# Substitutions in a nanobody against a bacterial ChrB C-terminal domain-containing protein

Target, a ChrB C-terminal domain-containing protein: MKWITWSGVGVDRIACAWLIRRMVDRDAEFIFIPRGSDWKQLDGIAFDIPGANLSHRRGRCTFCTVLKEYSISDRTMDQICAIVDAADSVNDLLPPPEAAGIDVICRGLIKVLKHDVKALEVGAILFEALYVQLAEEFQ

Starting nanobody, numbered sequentially along the chain: QLQLVESGGGLVQAGGSLRLSCTASGSDQDMGWFRQGPGKEREFVAMIQYGTPKTMYVDSVKGRFTISRDNAKNTLYLQMNSLKSEDTAVYYCAAWDTEDGRLKLYWGKGTRVTVSS

Computed backbone of the complex, before any changes:
């Protein structure tokens, strides 16, 4: 299935792409379009674009919206939702300790790699490592 | 600055074909075509991702238009077949990448396509 979002990915879109391929669509193809494109006329599922069903909702990041819309029940994913939401925002009083680090690394990934597809490839390893580490802590 | 130069526009009868070209001065960009019809907003037509190379088309041109790229020549192509009057527009070449973590979007000056009945 084709999944469509804005070019110039950051922490939320990187995390969403990891989650989508991992839990929603194993065969996901990610297409990055320039801002202002008429995404409604394109064949694919839009995410993290204003007006899309899979977008920021009720003050929470798109990653958290994807968990809810696909009924993903996973304590580790809920913890990652809190981390990504804090990394994508500056208004949390007590952010998870991982949020600042993940934010800085994700900002750096796109600068070093210069391509959204490559940023997603490396970012998927980052989020999988985070998932595995946090999941062990529940045991 | 990245420069984009389009060519290949012209007048063609409905059902005909045209091939647009766009030469880029850079090499590592996602590229695509947009068009602006009379009295309309500029709209996405097609794109090709660098490296992959995955393509995307607006529904109205699927099966009629084919986007391709010759990376050795830094040239983007749009093969337009079975042209319709609603395809009449100025076609713009676009390129984008994420330099320094920011989206950088470049536009050509456009090439006019007129489809007559």
């Amino acid at each position: 299935m084709k999944w469509i979002t804005w070019s110039g990915v950051g922490v939320d879109r990187i995390a969403c792409a990891w989650l989508i391929r991992r839990m929603v669509d194993r065969d996901a193809e990610f297409i990055f379009i320039p801002r202002g494109s008429d995404w409604k006329q394109l064949d694919g599922i839009a995410f993290d674009i204003p007006g899309a069903n899979l977008s920021h909702r009720r003050g929470r990041c798109t990653f958290c919206t994807v968990l809810k819309e696909y009924s993903i029940s996973d304590r580790t994913m809920d913890q990652i939702c809190a981390i990504v939401d804090a990394a994508d925002s500056v208004n949390d009083l007590l952010p998870p300790p991982e949020a600042a680090g993940i934010d800085v690394i994700c900002r750096g990934l796109i600068k070093v790699l210069k391509h959204d597809v490559k940023a997603l490839e490396v970012g998927a390893i980052l989020f999988e490592a985070l998932y595995v580490q946090l999941a062990e802590e529940f045991q | 600055q990245l420069q984009l130069v389009e060519s290949g526009g012209g007048l063609v009868q409905a059902g005909g074909s045209l091939r647009l070209s766009c030469t880029a001065s850079g090499s590592d960009q996602d590229m695509g075509w947009f068009r602006q019809g009379p009295g309309k907003e500029r709209e996405f037509v097609a794109m090709i991702q660098y490296g992959t190379p995955k393509t995307m088309y607006v529904d109205s041109v699927k099966g009629r238009f084919t986007i391709s790229r010759d990376n050795a020549k830094n040239t983007l192509y749009l093969q337009m077949n079975s042209l319709k009057s609603e395809d009449t527009a100025v076609y713009y070449c676009a390129a984008w990448d994420t330099e320094d973590g920011r989206l950088k979007l470049y536009w050509g000056k456009g090439t006019r396509v007129t489809v007559s009945s």

Every structure and binding outcome here is computed rather than measured.

## M47->L + T55->G

Binder M47 rests against target I31, F32 and I33, and the backbone of binder T55 hydrogen-bonds to target K2. What happens with leucine and glycine in their places?

The mutant comes out behind the start in the prediction, with no reliable binding geometry. Branched leucine may fit poorly, or glycine may loosen the backbone.

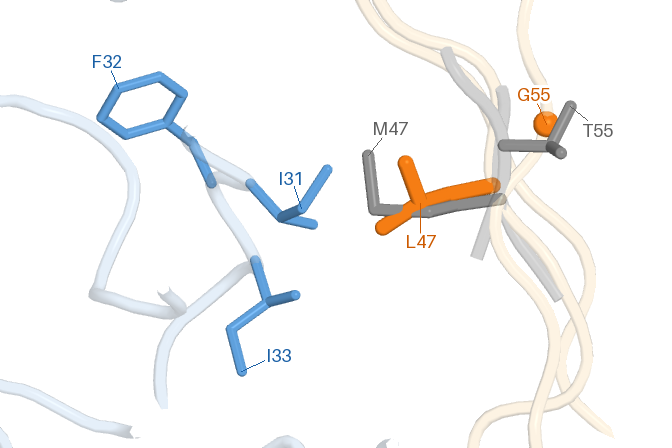
M47->L + T55->G near target I31, F32 and I33, with old side chains gray, new ones orange and target residues blue. Each close-up shows one of several predicted models, with close polar atoms joined by dashes; a bond that most other predictions lack is treated as absent in the text.

## Y50->W + M56->Y

Is there room for larger side chains at binder Y50, which touches target H115, and binder M56, which lies among target K2, I4, I31 and L42?

The predicted loss is large, and the binder's placement becomes uncertain. A rigid ring may not fit where flexible methionine does, though this pair cannot assign blame.

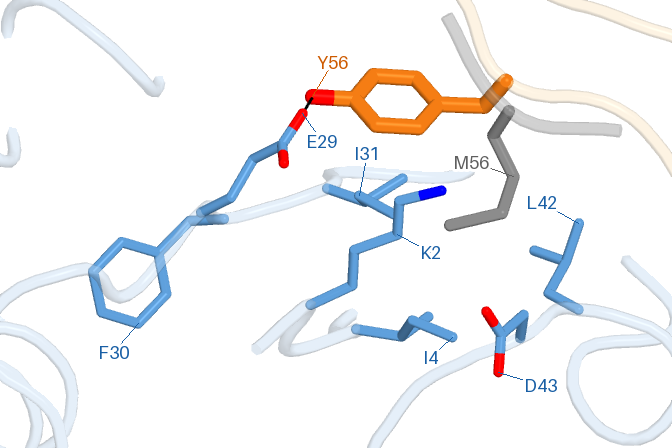
M56->Y among target K2, I4, I31 and L42.

## Q49->Y

Binder Q49 touches target I31 and hydrogen-bonds to the backbone of target F32. How does tyrosine fare here?

It is predicted to destabilize the complex severely, leaving no dependable arrangement. The ring probably cannot reproduce the amide's bond to the target strand.

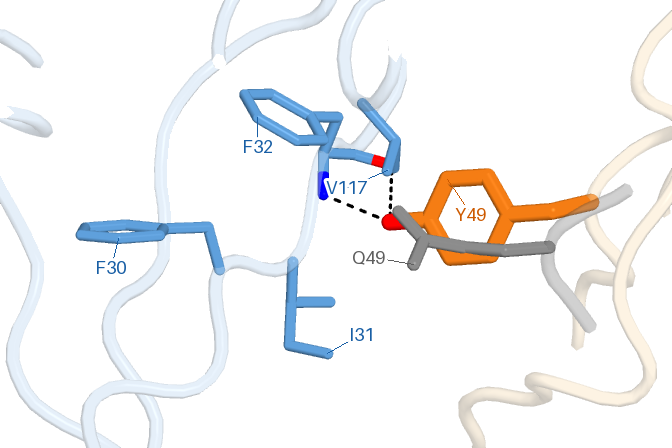
Q49->Y beside target F30, I31 and F32.

## T98->I

What if binder T98, which contacts target G8 and I110 and hydrogen-bonds to the backbone of target K114, becomes isoleucine?

The result is a predicted gain, and this mutant becomes the working design. I98 gives up the hydrogen bond and the G8 contact and lies against target I110 and K114, suggesting that nonpolar contact is worth more here than the hydroxyl.

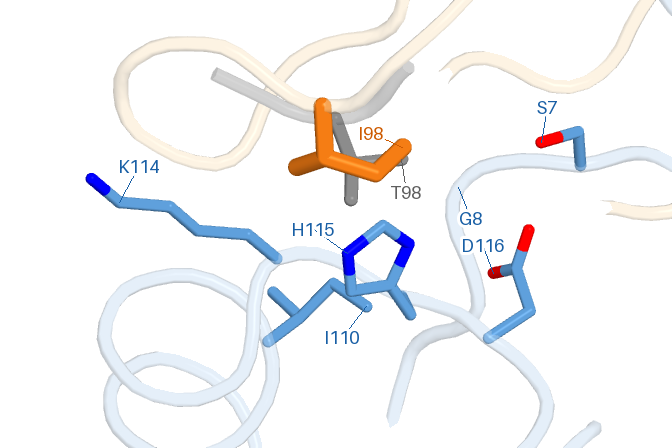
T98->I near target G8, I110 and K114.

## G101->E

Binder G101 only grazes target I110 and K111. What does a glutamate do beside that lysine?

The predicted effect is strongly negative. E101 does form a salt bridge with target K111, and binder L103 reaches target S7, but binder M56 and V58 lose target K2 and Q41, respectively. Accommodating glutamate may shift the binder at a cost the bridge cannot repay.

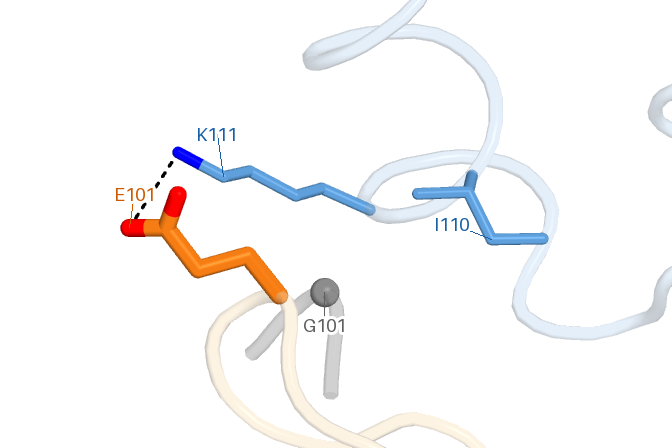
G101->E beside target I110 and K111.

## D100->E

Does a longer acid matter at binder D100, which scarcely reaches target K111?

The prediction is essentially unchanged, so D100 stays. Glutamate's contact with the lysine is just as marginal.

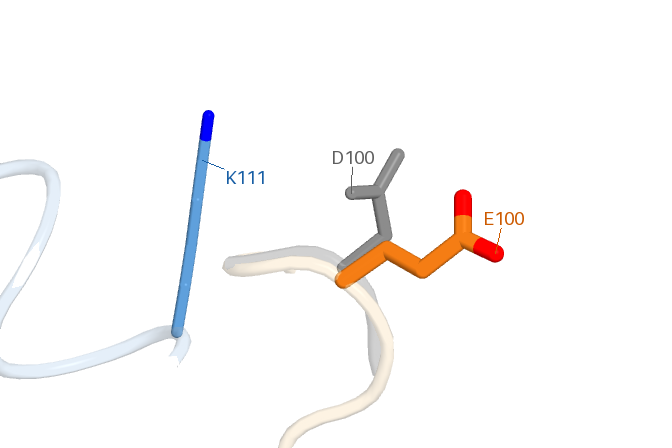
D100->E near target K111.

## W96->K

Binder W96 sits against target P34. What follows when lysine replaces it?

The mutant falls far behind in the prediction and cannot be placed reliably. Aromatic faces pair well with proline rings, and a charged, flexible chain is probably a poor substitute.

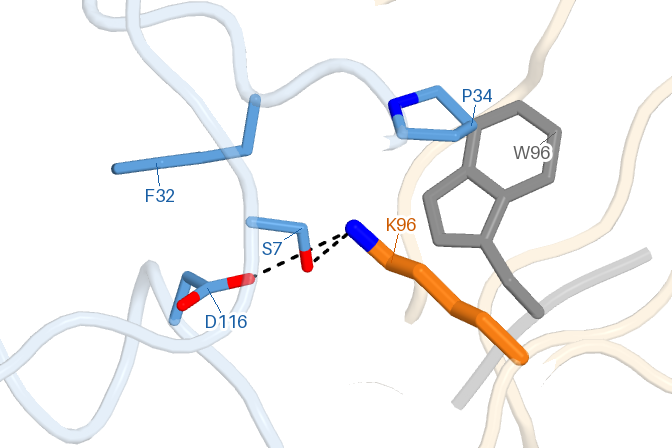
W96->K near target F32 and P34.

## Y50->W + T52->D

Binder Y50 meets target H115, and binder T52 meets target V117. How do tryptophan and aspartate do together?

They come out ahead in the prediction, and both join the working design. W50 keeps target H115 and adds K118, while D52 stays on V117. The broader ring may help, as may an acid in the vicinity of a lysine, but neither is tested alone. The earlier loss with W50 now seems more likely to stem from M56->Y.

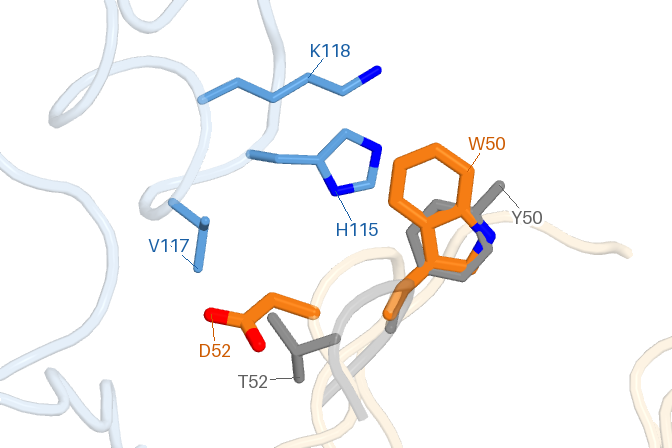
Y50->W + T52->D with target H115, V117 and K118.

## T55->S + W96->Y

What about two conservative substitutions, at binder T55, whose backbone bonds to target K2, and binder W96, against target P34?

A large predicted loss follows, with no trustworthy model of the complex. Tyrosine may cover the proline too sparsely, or serine may support the backbone less well than threonine.

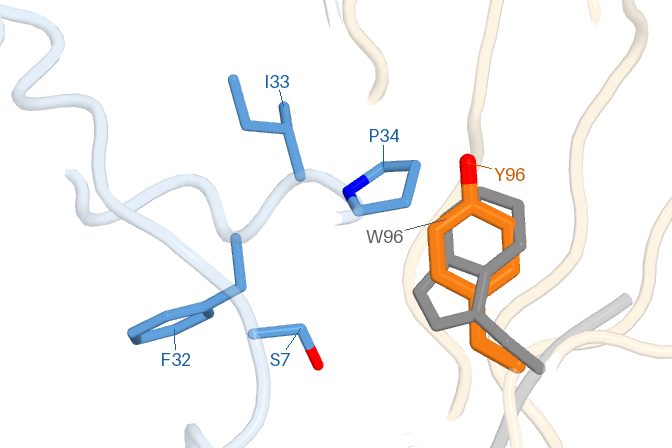
W96->Y near target F32, I33 and P34.

## Q49->L

In the working design, binder Q49 hydrogen-bonds to the backbones of target F30 and F32. How does leucine, similar in size but nonpolar, compare?

It comes out far behind in the prediction. L49 touches target F32 without either bond, binder D52 loses target V117, and binder K54 loses its salt bridge to target E29. The amide appears to hold this stretch of the binder in position.

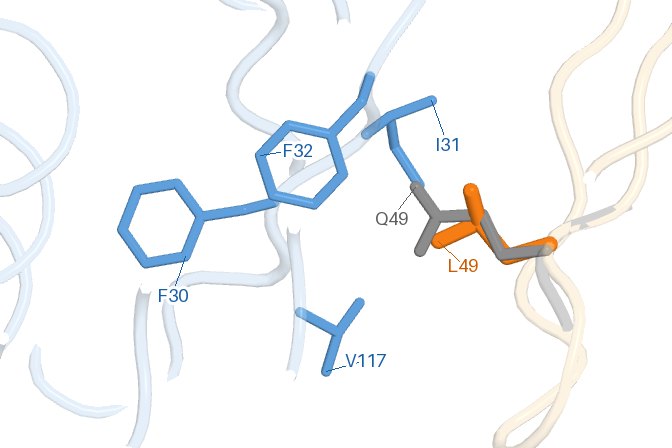
Q49->L with target F30, I31, F32 and V117.

## K54->R

Binder K54 touches target I31 and forms that bridge with E29. What changes with arginine?

The predicted effect is about neutral, and K54 remains. Arginine keeps these contacts but comes near target R21, whose like charge may cancel any benefit.

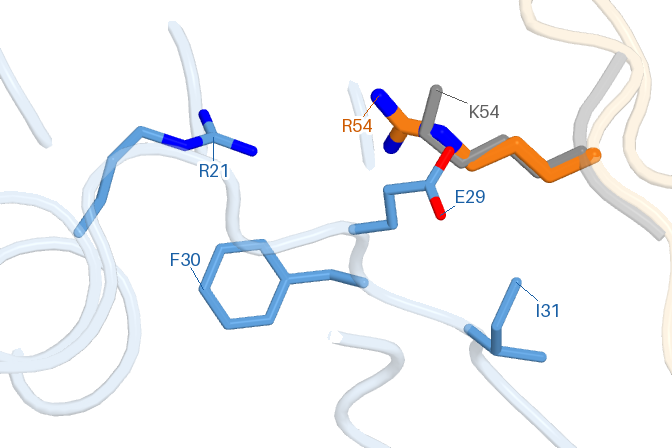
K54->R near target R21, E29 and I31.

## Q49->Y alongside W50, D52 and I98

With its neighbors changed, how does binder Q49, still bonded to the backbones of target F30 and F32, respond to tyrosine?

Again the predicted loss is large and the binding geometry unresolved. The need for the amide seems to persist.

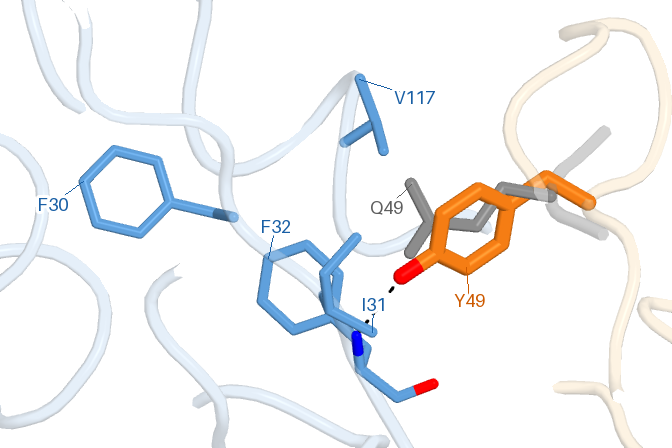
Q49->Y near target F30, I31, F32 and V117.

## P53->G

Binder P53 has no lasting contact with the target. Does swapping it for glycine make a difference?

The substitution is predicted to stabilize the complex greatly, and it enters the working design. Contacts do not explain this: G53 makes no lasting one either, and binder K54 loses target I31. Perhaps glycine lets the loop adopt a shape that proline forbids.

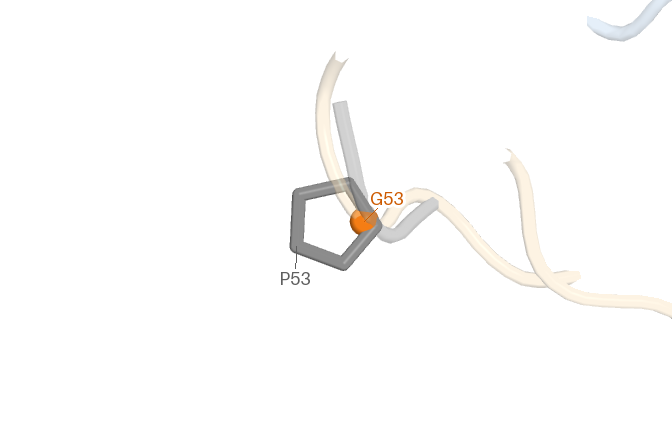
P53->G, with no target residue close enough to draw.

## Q49->I + I98->Q

Binder Q49 touches target I31 and bonds to the F30 and F32 backbones, while binder I98 lies against target I110 and K114. What if the two trade side chains?

The predicted effect is sharply negative, and no clear arrangement emerges. Isoleucine cannot make the amide's bonds, and glutamine offers less nonpolar surface, so either could be responsible.

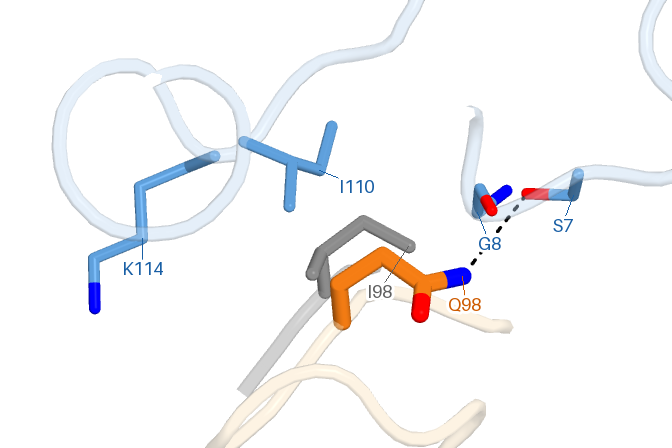
I98->Q near target I110 and K114.

## D28->S + Q49->Y

Binder D28 only brushes target H115. What comes of serine there, combined with tyrosine at binder Q49, the partner of target F30, I31 and F32?

This mutant also lands far behind in the prediction, without a reliable placement. Tyrosine's losses on its own make it the likely cause, so little can be inferred about serine.

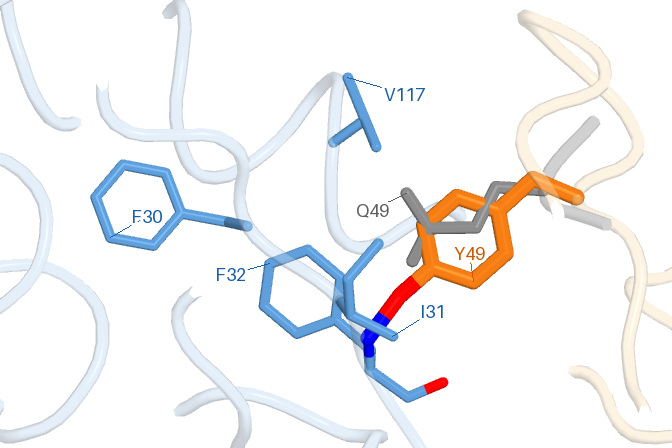
Q49->Y facing target F30, I31 and F32.

## D28->N

And if binder D28, at the fringe of target H115, alone becomes asparagine?

The prediction holds about level, so the working design keeps D28. The N28 backbone hydrogen-bonds to target H115, but a bond at the rim may merely replace one with water.

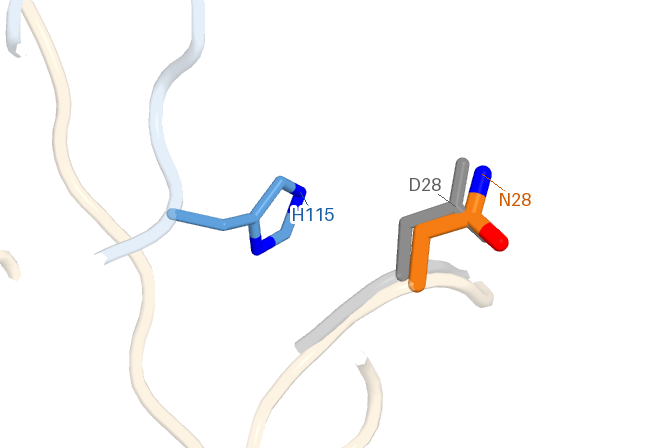
D28->N beside target H115.

## D52->W + D97->T

Binder D52 contacts target V117, whereas binder D97 has no consistent target partner. What do tryptophan and threonine bring?

They bring a large predicted loss. Neither new residue stays in touch with the target. Tryptophan may be too bulky to sit by V117, or D97 may have been supporting its own loop.

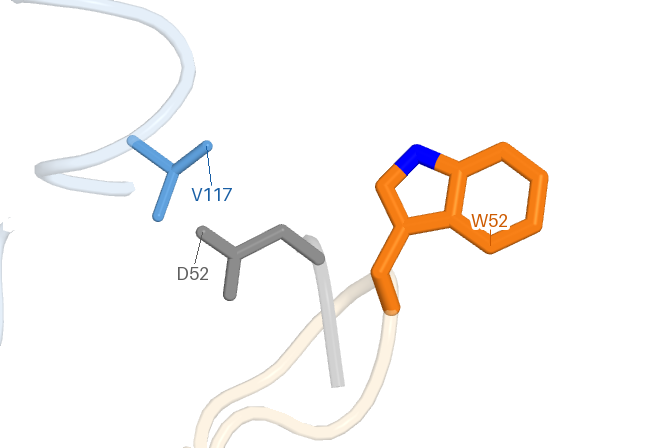
D52->W near target V117.

## D52->K + I98->P

What happens if binder D52, on target V117, reverses its charge while binder I98, on target I110 and K114, becomes proline?

The pair is predicted to destabilize the complex greatly. K52 has no persistent target contact, and P98 keeps target I110 but trades K114 for D116. Lysine may be unwelcome near target K118, or proline may distort the binder loop.

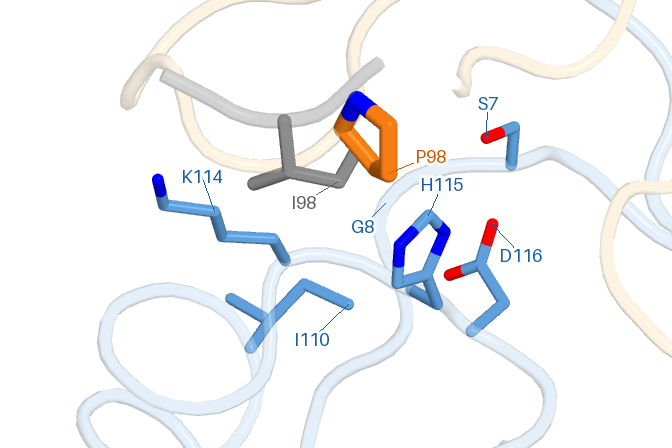
I98->P near target I110, K114 and D116.

## What this target wants from a binder

The best design carries Y50->W + T52->D + P53->G + T98->I. It comes out far ahead of the start in the prediction, with a confidently modelled interface.

Its sequence: QLQLVESGGGLVQAGGSLRLSCTASGSDQDMGWFRQGPGKEREFVAMIQWGDGKTMYVDSVKGRFTISRDNAKNTLYLQMNSLKSEDTAVYYCAAWDIEDGRLKLYWGKGTRVTVSS

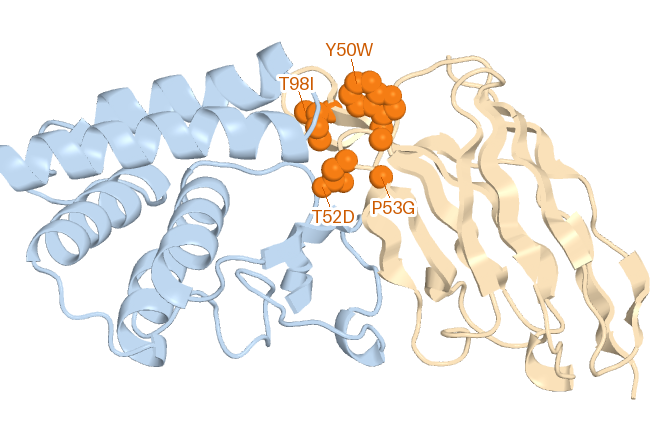
The final complex, with the target pale blue, the binder pale orange and side chains that differ from the start as orange spheres.

Along the target strand from E29 to I33, the predictions favor glutamine at binder position 49, bonded to the target backbone. Around it, binder M47 and M56 supply flexible nonpolar contact, and lysine or arginine at 54 pairs with target E29. Binder W96 covers target P34, and every mutant replacing it or Q49 falls far behind. The model also keeps backbone bonds from binder T55 and D59 to target K2 and Q41, and a salt bridge from binder K62 to target D43.

Across target I110 to K118, the predictions favor nonpolar isoleucine at binder position 98 and a broad aromatic at 50 paired with a small acid at 52. Next door, they strongly prefer glycine to proline at 53.

They disfavor mutants that remove the amide at 49 or put larger side chains at 52, 56 or 101. A new salt bridge or hydrogen bond at the rim is not enough by itself for a predicted gain.